# Substitutions at the interface of a minibinder and an acetyltransferase

The target is [ribosomal protein bS18]-alanine N-acetyltransferase from Chloroflexota.

Target sequence: MSVRDIPAIEELEKRCFSAPWPGEVYRHELTSNRYGSYWVMRCASKSGEETPPILAYGGYWLMGQEAHIVTLATHPDYRRQGLGRRLLQSMIDKAVEAGAREITLEVRASNHAAQALYRSMGFVVVGVRKHYYYDNGEDAILMTLFTLMKDLPNE

Starting binder: SSILRMAFRLLLLMLREKYAGDEEKHSIVEDFEDRLAKVSEEDLEDLIEEFFKELPDAEEFKKLLRMRAYDNN

This is the structural model for those sequences.
Amino acid sequence: MSVRDIPAIEELEKRCFSAPWPGEVYRHELTSNRYGSYWVMRCASKSGEETPPILAYGGYWLMGQEAHIVTLATHPDYRRQGLGRRLLQSMIDKAVEAGAREITLEVRASNHAAQALYRSMGFVVVGVRKHYYYDNGEDAILMTLFTLMKDLPNE
Amino acid sequence: SSILRMAFRLLLLMLREKYAGDEEKHSIVEDFEDRLAKVSEEDLEDLIEEFFKELPDAEEFKKLLRMRAYDNN
Repeated sequence: MSVRDIPAIEELEKRCFSAPWPGEVYRHELTSNRYGSYWVMRCASKSGEETPPILAYGGYWLMGQEAHIVTLATHPDYRRQGLGRRLLQSMIDKAVEAGAREITLEVRASNHAAQALYRSMGFVVVGVRKHYYYDNGEDAILMTLFTLMKDLPNE
Repeated sequence: SSILRMAFRLLLLMLREKYAGDEEKHSIVEDFEDRLAKVSEEDLEDLIEEFFKELPDAEEFKKLLRMRAYDNN
């Protein structure tokens, strides 16, 4: 993600979230927050189109060895094509490459589909944050991917 | 928590711009930005609650303090 993406991201924020982040927050995250890494996914243009639309976007903060997914969204017209999973996997790979040993996210207790997706990617439930979501008072399920549990047995 | 601290920092950044034309509210936001840089993790939630007590007009933005994994994938 670059500052050139901000106008398109602002439009998507309004479609994807009840409390959209304004473009100024994204500008600060991209230019001044050294902990933040933000990513976009675009369709691969077959006919050499100039700039394909953003199909998914997201970001994480990496502080020491702990990464935390702060946002993840799929363009509403392109849902259920695995784009959210693909972007999340790419962000995990980038965070691990940058030194992450744990990657954590929050998900609504009622969002069983997202929880199943994260579990299929190796996330495990590590806690509950009561009354986390202000819109309906819903609890958040806290889920963590422990990267050392993947492929790093005894060294 | 470092995540909650950064979420509140993002909120204060947004509100600083929103209230740029209101010296009283802008001054409150700046004061809490300074205090956020120094507050312990243990006292962080109390600082956040104090902010909304001192600036009730900002209460509608309190929901920005929550992380936003997409719900509809």

All structures and binding effects described here are computed, not measured.

## The binder's tail and adjoining helix

The first mutant changes arginine 68 to threonine in the binder's C-terminal tail. The arginine forms a salt bridge with target Glu13, lies against Phe17 and Trp21, and hydrogen-bonds to Ala19, Tyr26 and Thr71, while its backbone pairs with Val70 and Leu72. In predicted binding, this is a step backward from the starting design, which remains the incumbent. Threonine cannot be placed reliably, but is presumably too short to replace this network.

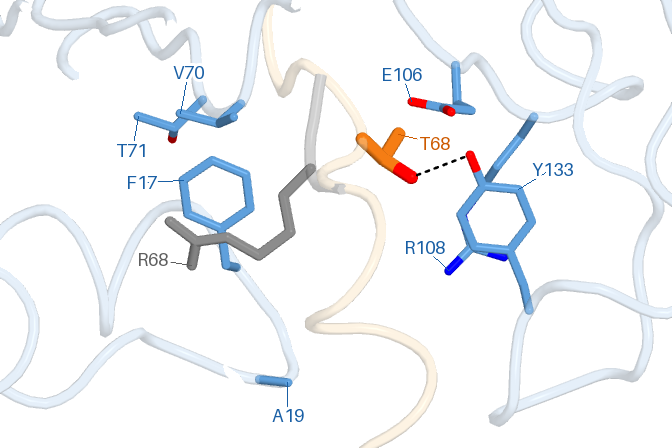
Arginine 68 (gray) to threonine (orange), with target residues including Phe17, Val70 and Thr71 in blue. The close-ups each come from a single predicted structure, whose polar contacts are dashed; the description keeps to bonds found in a majority of the models.

Leucine 64 to phenylalanine alters a helix 4 residue that touches target Trp21. The binding outlook is strongly positive, and this mutant becomes the incumbent. The ring keeps Trp21 and also reaches the target's Val25, Glu29 and Trp61, apparently filling a largely hydrophobic hollow that leucine leaves partly empty.

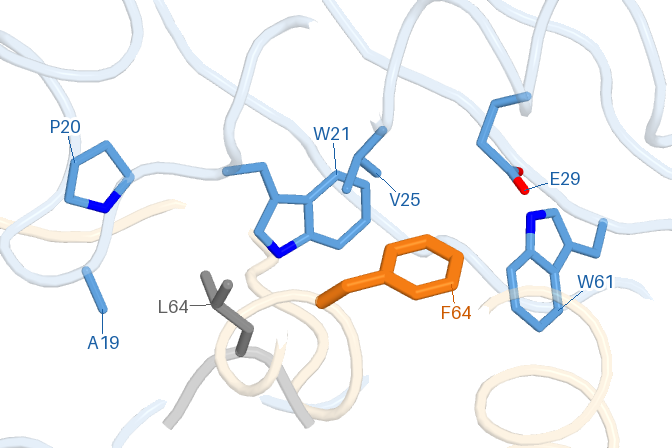
Leucine 64 to phenylalanine, with target Trp21, Val25, Glu29 and Trp61.

## Contacts around target His68 and Leu72

Isoleucine 3, in the binder's helix 1, rests on target Trp61 and His68. If it is changed to asparagine, predicted binding falls sharply, so isoleucine stays. Asparagine hydrogen-bonds to His68 but loses Trp61. That bond probably fails to repay the cost of removing water from a polar amide.

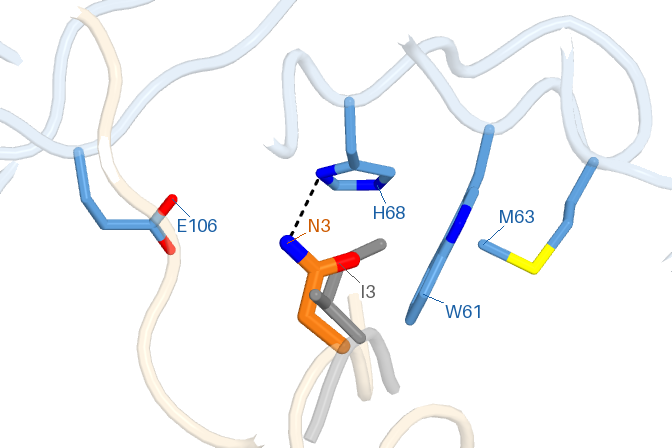
Isoleucine 3 to asparagine, with target Trp61, Met63 and His68.

Tyrosine 70 to glycine removes a tail side chain from a residue contacting target Leu72, Ala73, Thr74, Gly84 and Ala114. Binding probably improves, and glycine is carried forward. The backbone still pairs with Leu72 and now bonds to target Tyr118, while binder Asp71 gains a salt bridge with target Arg79. Despite its contacts, the bulky ring may have kept the tail from settling well.

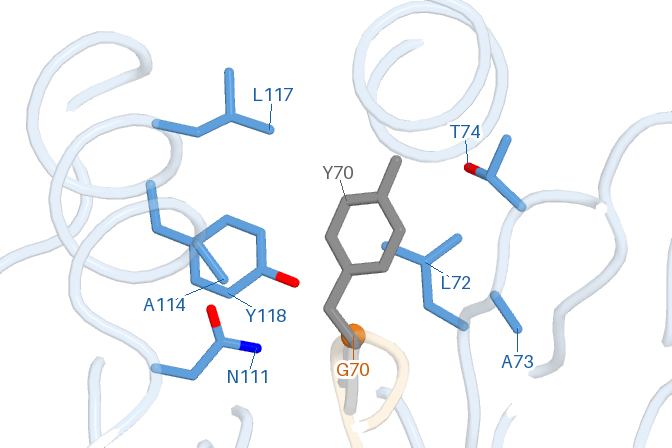
Tyrosine 70 to glycine, with target Leu72, Thr74 and Tyr118.

## Along helix 4

Phenylalanine 61 to alanine trims a binder side chain that covers target Pro22, Glu24 and Val25. Computed binding is on par with that of the incumbent, which is retained. Alanine only grazes Pro22, suggesting that the ring's contacts contribute little overall.

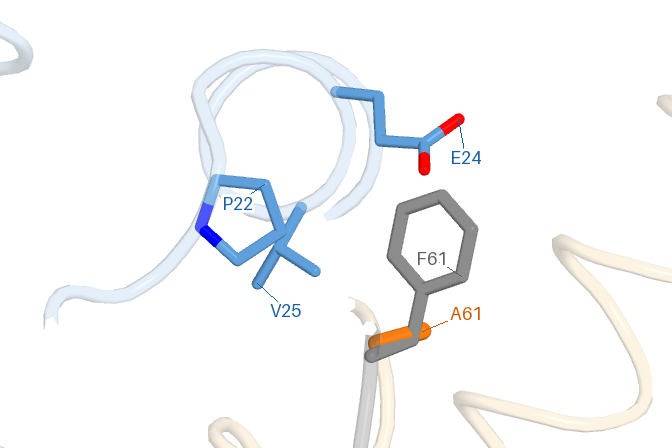
Phenylalanine 61 to alanine, with target Pro22, Glu24 and Val25.

Next comes binder lysine 62 to valine, at a contact with target Tyr134. The predicted verdict is a greatly impaired binder, and lysine is kept. Valine still touches Tyr134, but binder Met14, Lys63 and Arg66 lose contacts with target Glu24, Pro20 and Trp21, respectively. Lysine's charge or flexible reach may help position this segment.

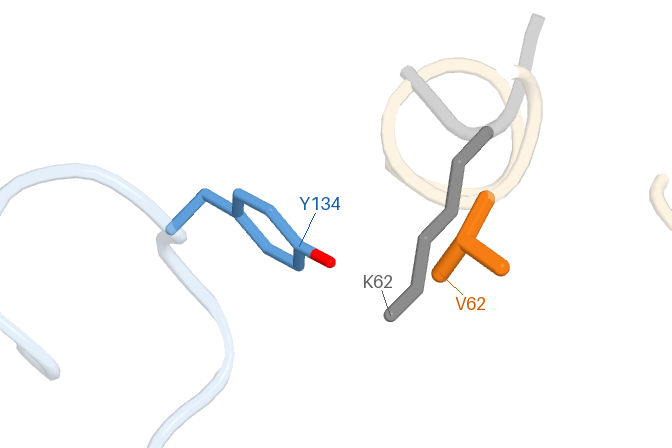
Lysine 62 to valine, with target Tyr134.

## The tail and helix 1

Alanine 69 to isoleucine enlarges a tail residue that nestles against target Leu105 and Tyr118, its backbone bonding to Glu106 and Tyr118. In modelled binding, the substitution is a step back from the incumbent, and it is dropped. Isoleucine touches target Leu72 and Tyr118 but loses those hydrogen bonds, probably because its bulk displaces the backbone.

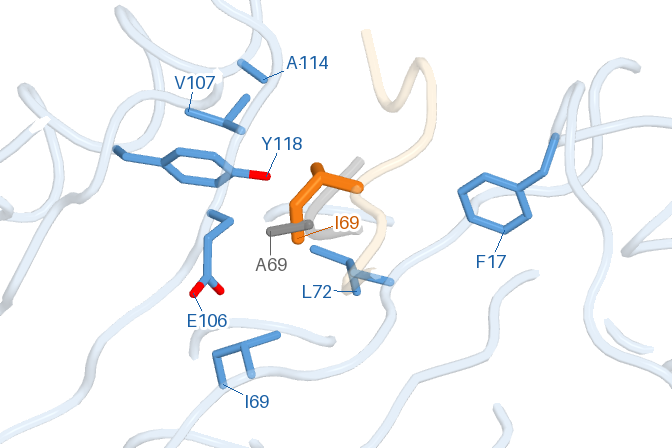
Binder alanine 69 to isoleucine, with target Leu72, Glu106 and Tyr118.

In helix 1, leucine 10 to histidine replaces a side chain lying against target Asn33 and Trp61. The outlook for binding is likely negative, so leucine remains. Histidine keeps only Asn33, and binder Met67 also parts from Trp61. A polar ring seems a poorer partner for this tryptophan than leucine's hydrocarbon.

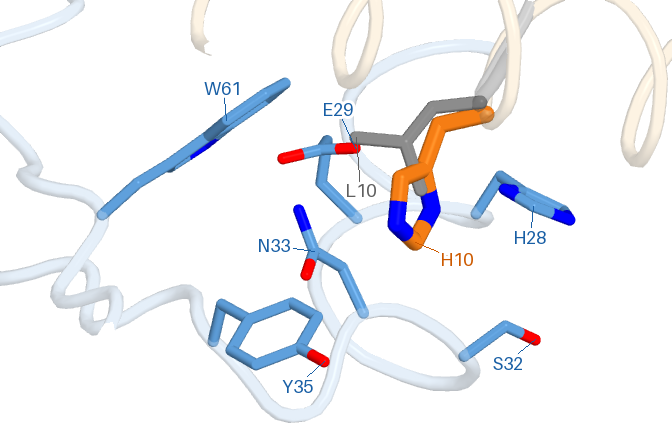
Leucine 10 to histidine, with target Asn33, Tyr35 and Trp61.

The incumbent's arginine 68 pairs with target Glu13, bonds to Thr71 and leans on Phe17 and Trp21. If it becomes phenylalanine, expected binding drops steeply, and the incumbent stands. The ring's position is uncertain. Taken with threonine, the result suggests that this site needs arginine's charge and hydrogen bonding, which bulk cannot replace.

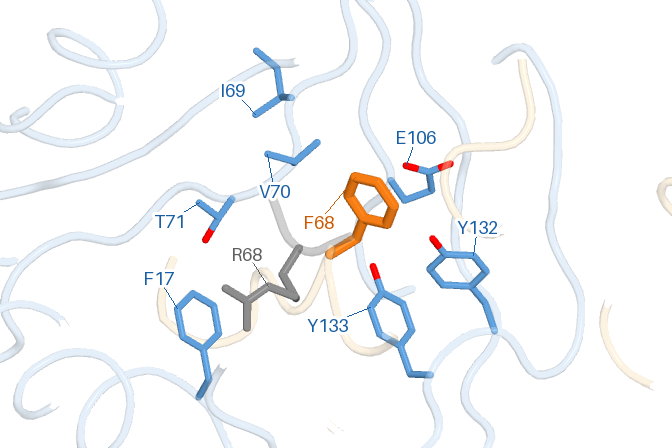
Arginine 68 to phenylalanine, with target Phe17, Val70 and Thr71.

## The target's Trp21 loop and flanking helices

Lysine 63 to proline alters a helix 4 residue that touches target Ala19 and Pro20 and bonds through its backbone to Trp21. Binding probably strengthens, making this the new incumbent. Proline retains Ala19 and Trp21, while binder Arg66 and Gly70 lose backbone hydrogen bonds. The contacts do not explain the gain, though proline may stiffen the backbone in its bound shape.

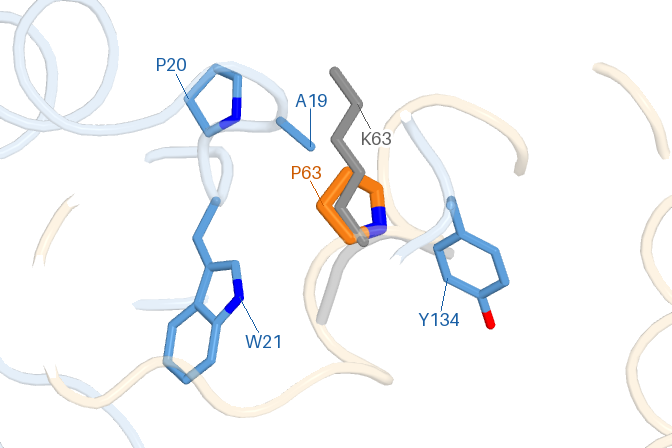
Lysine 63 to proline, with target Ala19, Pro20 and Trp21.

Methionine 14 to leucine changes a helix 1 contact with target Glu24, Val25 and His28. Binding is predicted to match that of the incumbent, so methionine stays. Leucine keeps Val25 and His28, and either hydrophobic side chain appears adequate.

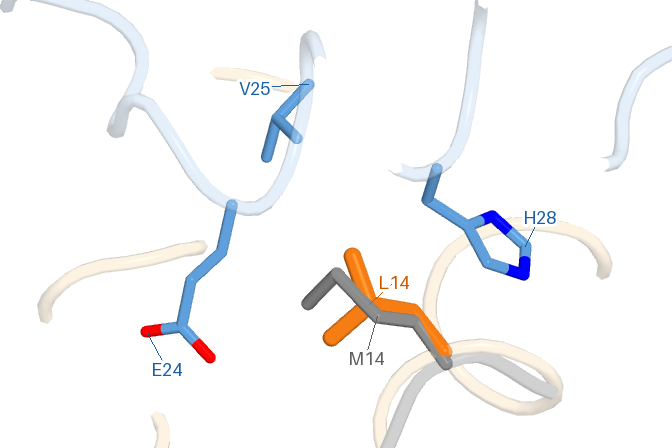
Methionine 14 to leucine, with target Glu24, Val25 and His28.

Asparagine 72 to glutamate adds charge where the tail hydrogen-bonds to target Cys16 and Ser18 and touches Phe17 and Arg108. The computed verdict is an equivalent binder, and the substitution is not adopted. Glutamate preserves these contacts and forms a salt bridge with Arg108, but repulsion from nearby target Asp135 may cancel the benefit.

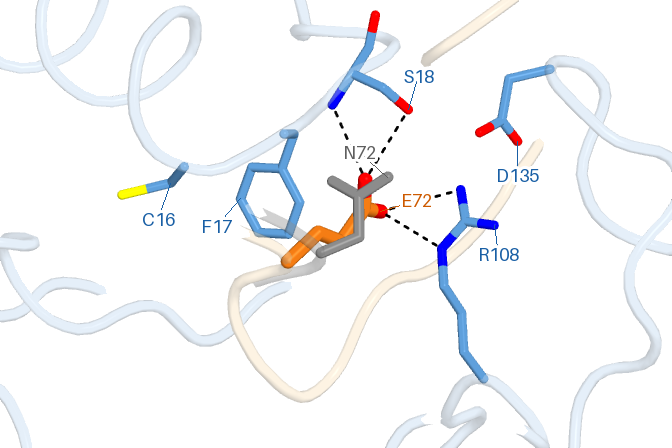
Asparagine 72 to glutamate, with target Ser18, Arg108 and Asp135.

## Around target Trp61

Phenylalanine 64 to tyrosine adds a hydroxyl to the binder ring seated among target Trp21, Val25, Glu29 and Trp61. For predicted binding this is neither a gain nor a loss, and phenylalanine is retained. Tyrosine keeps the same neighbours and hydrogen-bonds to Glu29, perhaps merely replacing a bond to water.

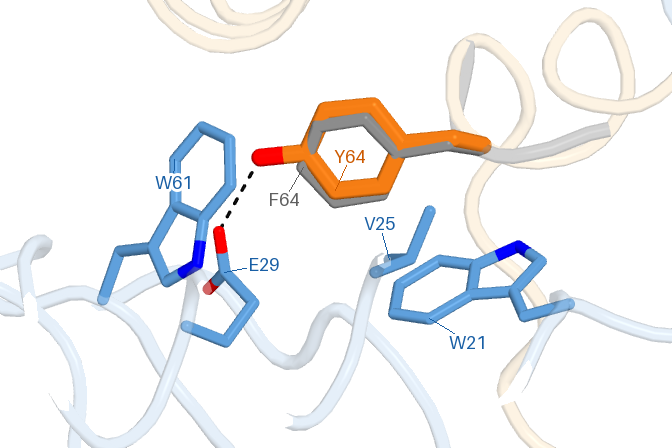
Phenylalanine 64 to tyrosine, with target Trp21, Glu29 and Trp61.

Isoleucine 3 to alanine shortens the binder side chain facing target Trp61 and His68. The binding outlook is likely neutral, leaving the incumbent in place. Like asparagine, alanine keeps His68 and loses Trp61, so polarity is a likelier cause of asparagine's penalty than the missing contact.

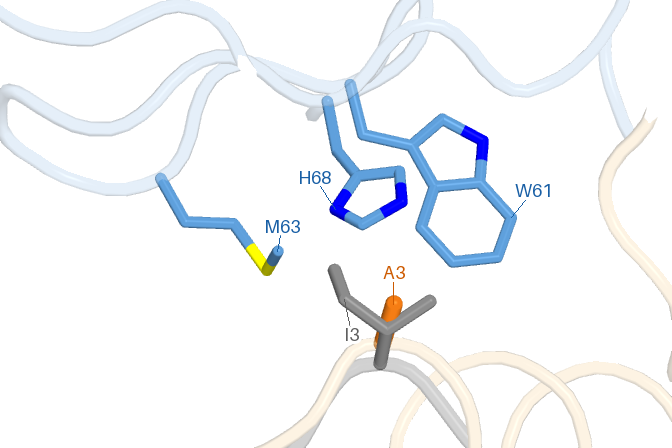
Isoleucine 3 to alanine, with target Trp61, Met63 and His68.

## Near target Leu72 and Tyr134

Binder glycine 70 now contacts only the backbone of target Leu72. If it is changed to glutamate, modelled binding stays put, and glycine is kept. Glutamate holds that pairing and adds target Phe17, Arg108 and Asn111, while binder Asp71 and Asn72 lose contact with target Cys16. Glycine is thus not essential, and its earlier gain probably reflects removal of the tyrosine ring.

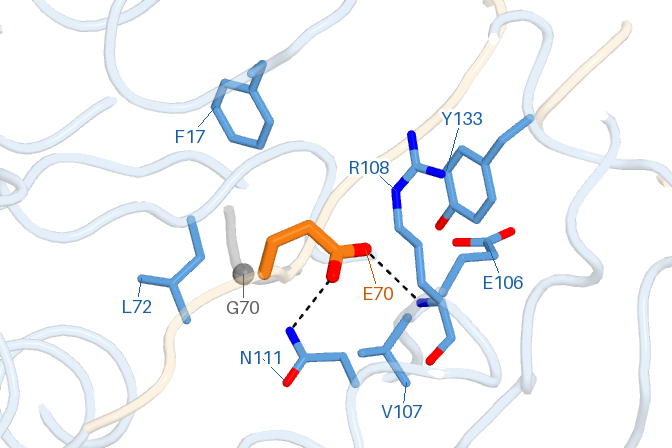
Glycine 70 to glutamate, with target Phe17, Leu72, Arg108 and Asn111.

Lysine 62 to tyrosine places an aromatic ring where helix 4 meets target Tyr134. The prediction is much weaker binding, so lysine remains. Tyrosine touches Tyr134, but binder Arg66 loses its packing and hydrogen bond there. Valine also disturbs Arg66, suggesting that lysine helps this neighbour stay seated.

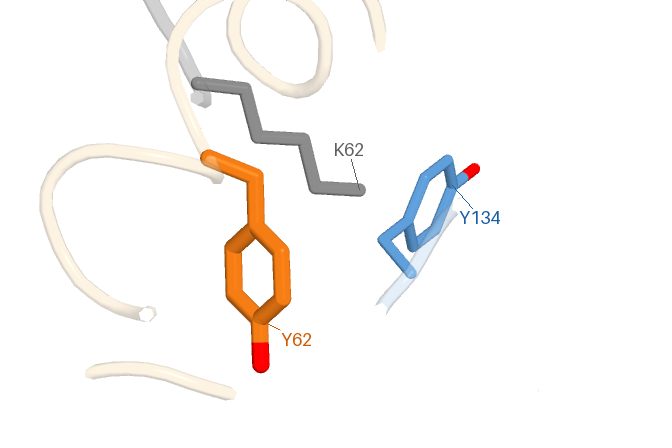
Lysine 62 to tyrosine, with target Tyr134.

## The interface as a whole

The best design combines leucine 64 to phenylalanine, tyrosine 70 to glycine and lysine 63 to proline. It is predicted to bind far better than the starting design, and its interface is modelled with confidence.

Final binder: SSILRMAFRLLLLMLREKYAGDEEKHSIVEDFEDRLAKVSEEDLEDLIEEFFKELPDAEEFKPFLRMRAGDNN

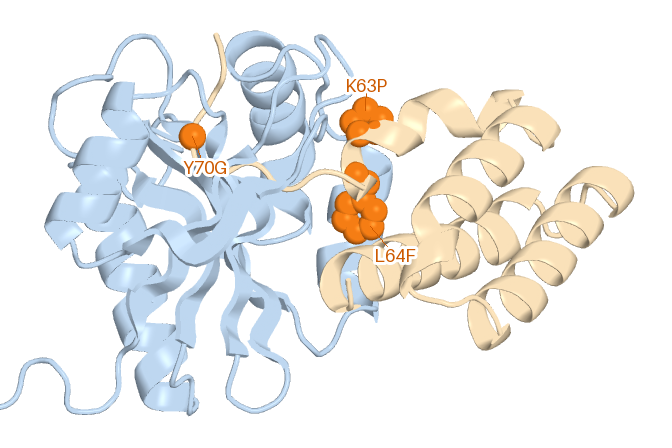
The final complex, with the target pale blue, the binder pale orange and side chains that differ from the start as orange spheres.

The predictions favor a binder anchored by helix 4 and the tail: an aromatic ring at position 64 against target Trp21 and Trp61, arginine at 68 paired with target Glu13, lysine at 62 and proline at 63. A small residue at 69 appears to preserve the tail's backbone hydrogen bonds, and either glycine or glutamate suits 70. On helix 1, they favor nonpolar side chains at 3 and 10, with alanine sufficient at 3. Binder positions 14, 61 and 72 tolerate the substitutions tried.

They disfavor polar residues at 3 and 10, bulk at 69, tyrosine at 70, and replacement of Lys62 or Arg68. An added hydrogen bond or salt bridge does not by itself ensure stronger predicted binding.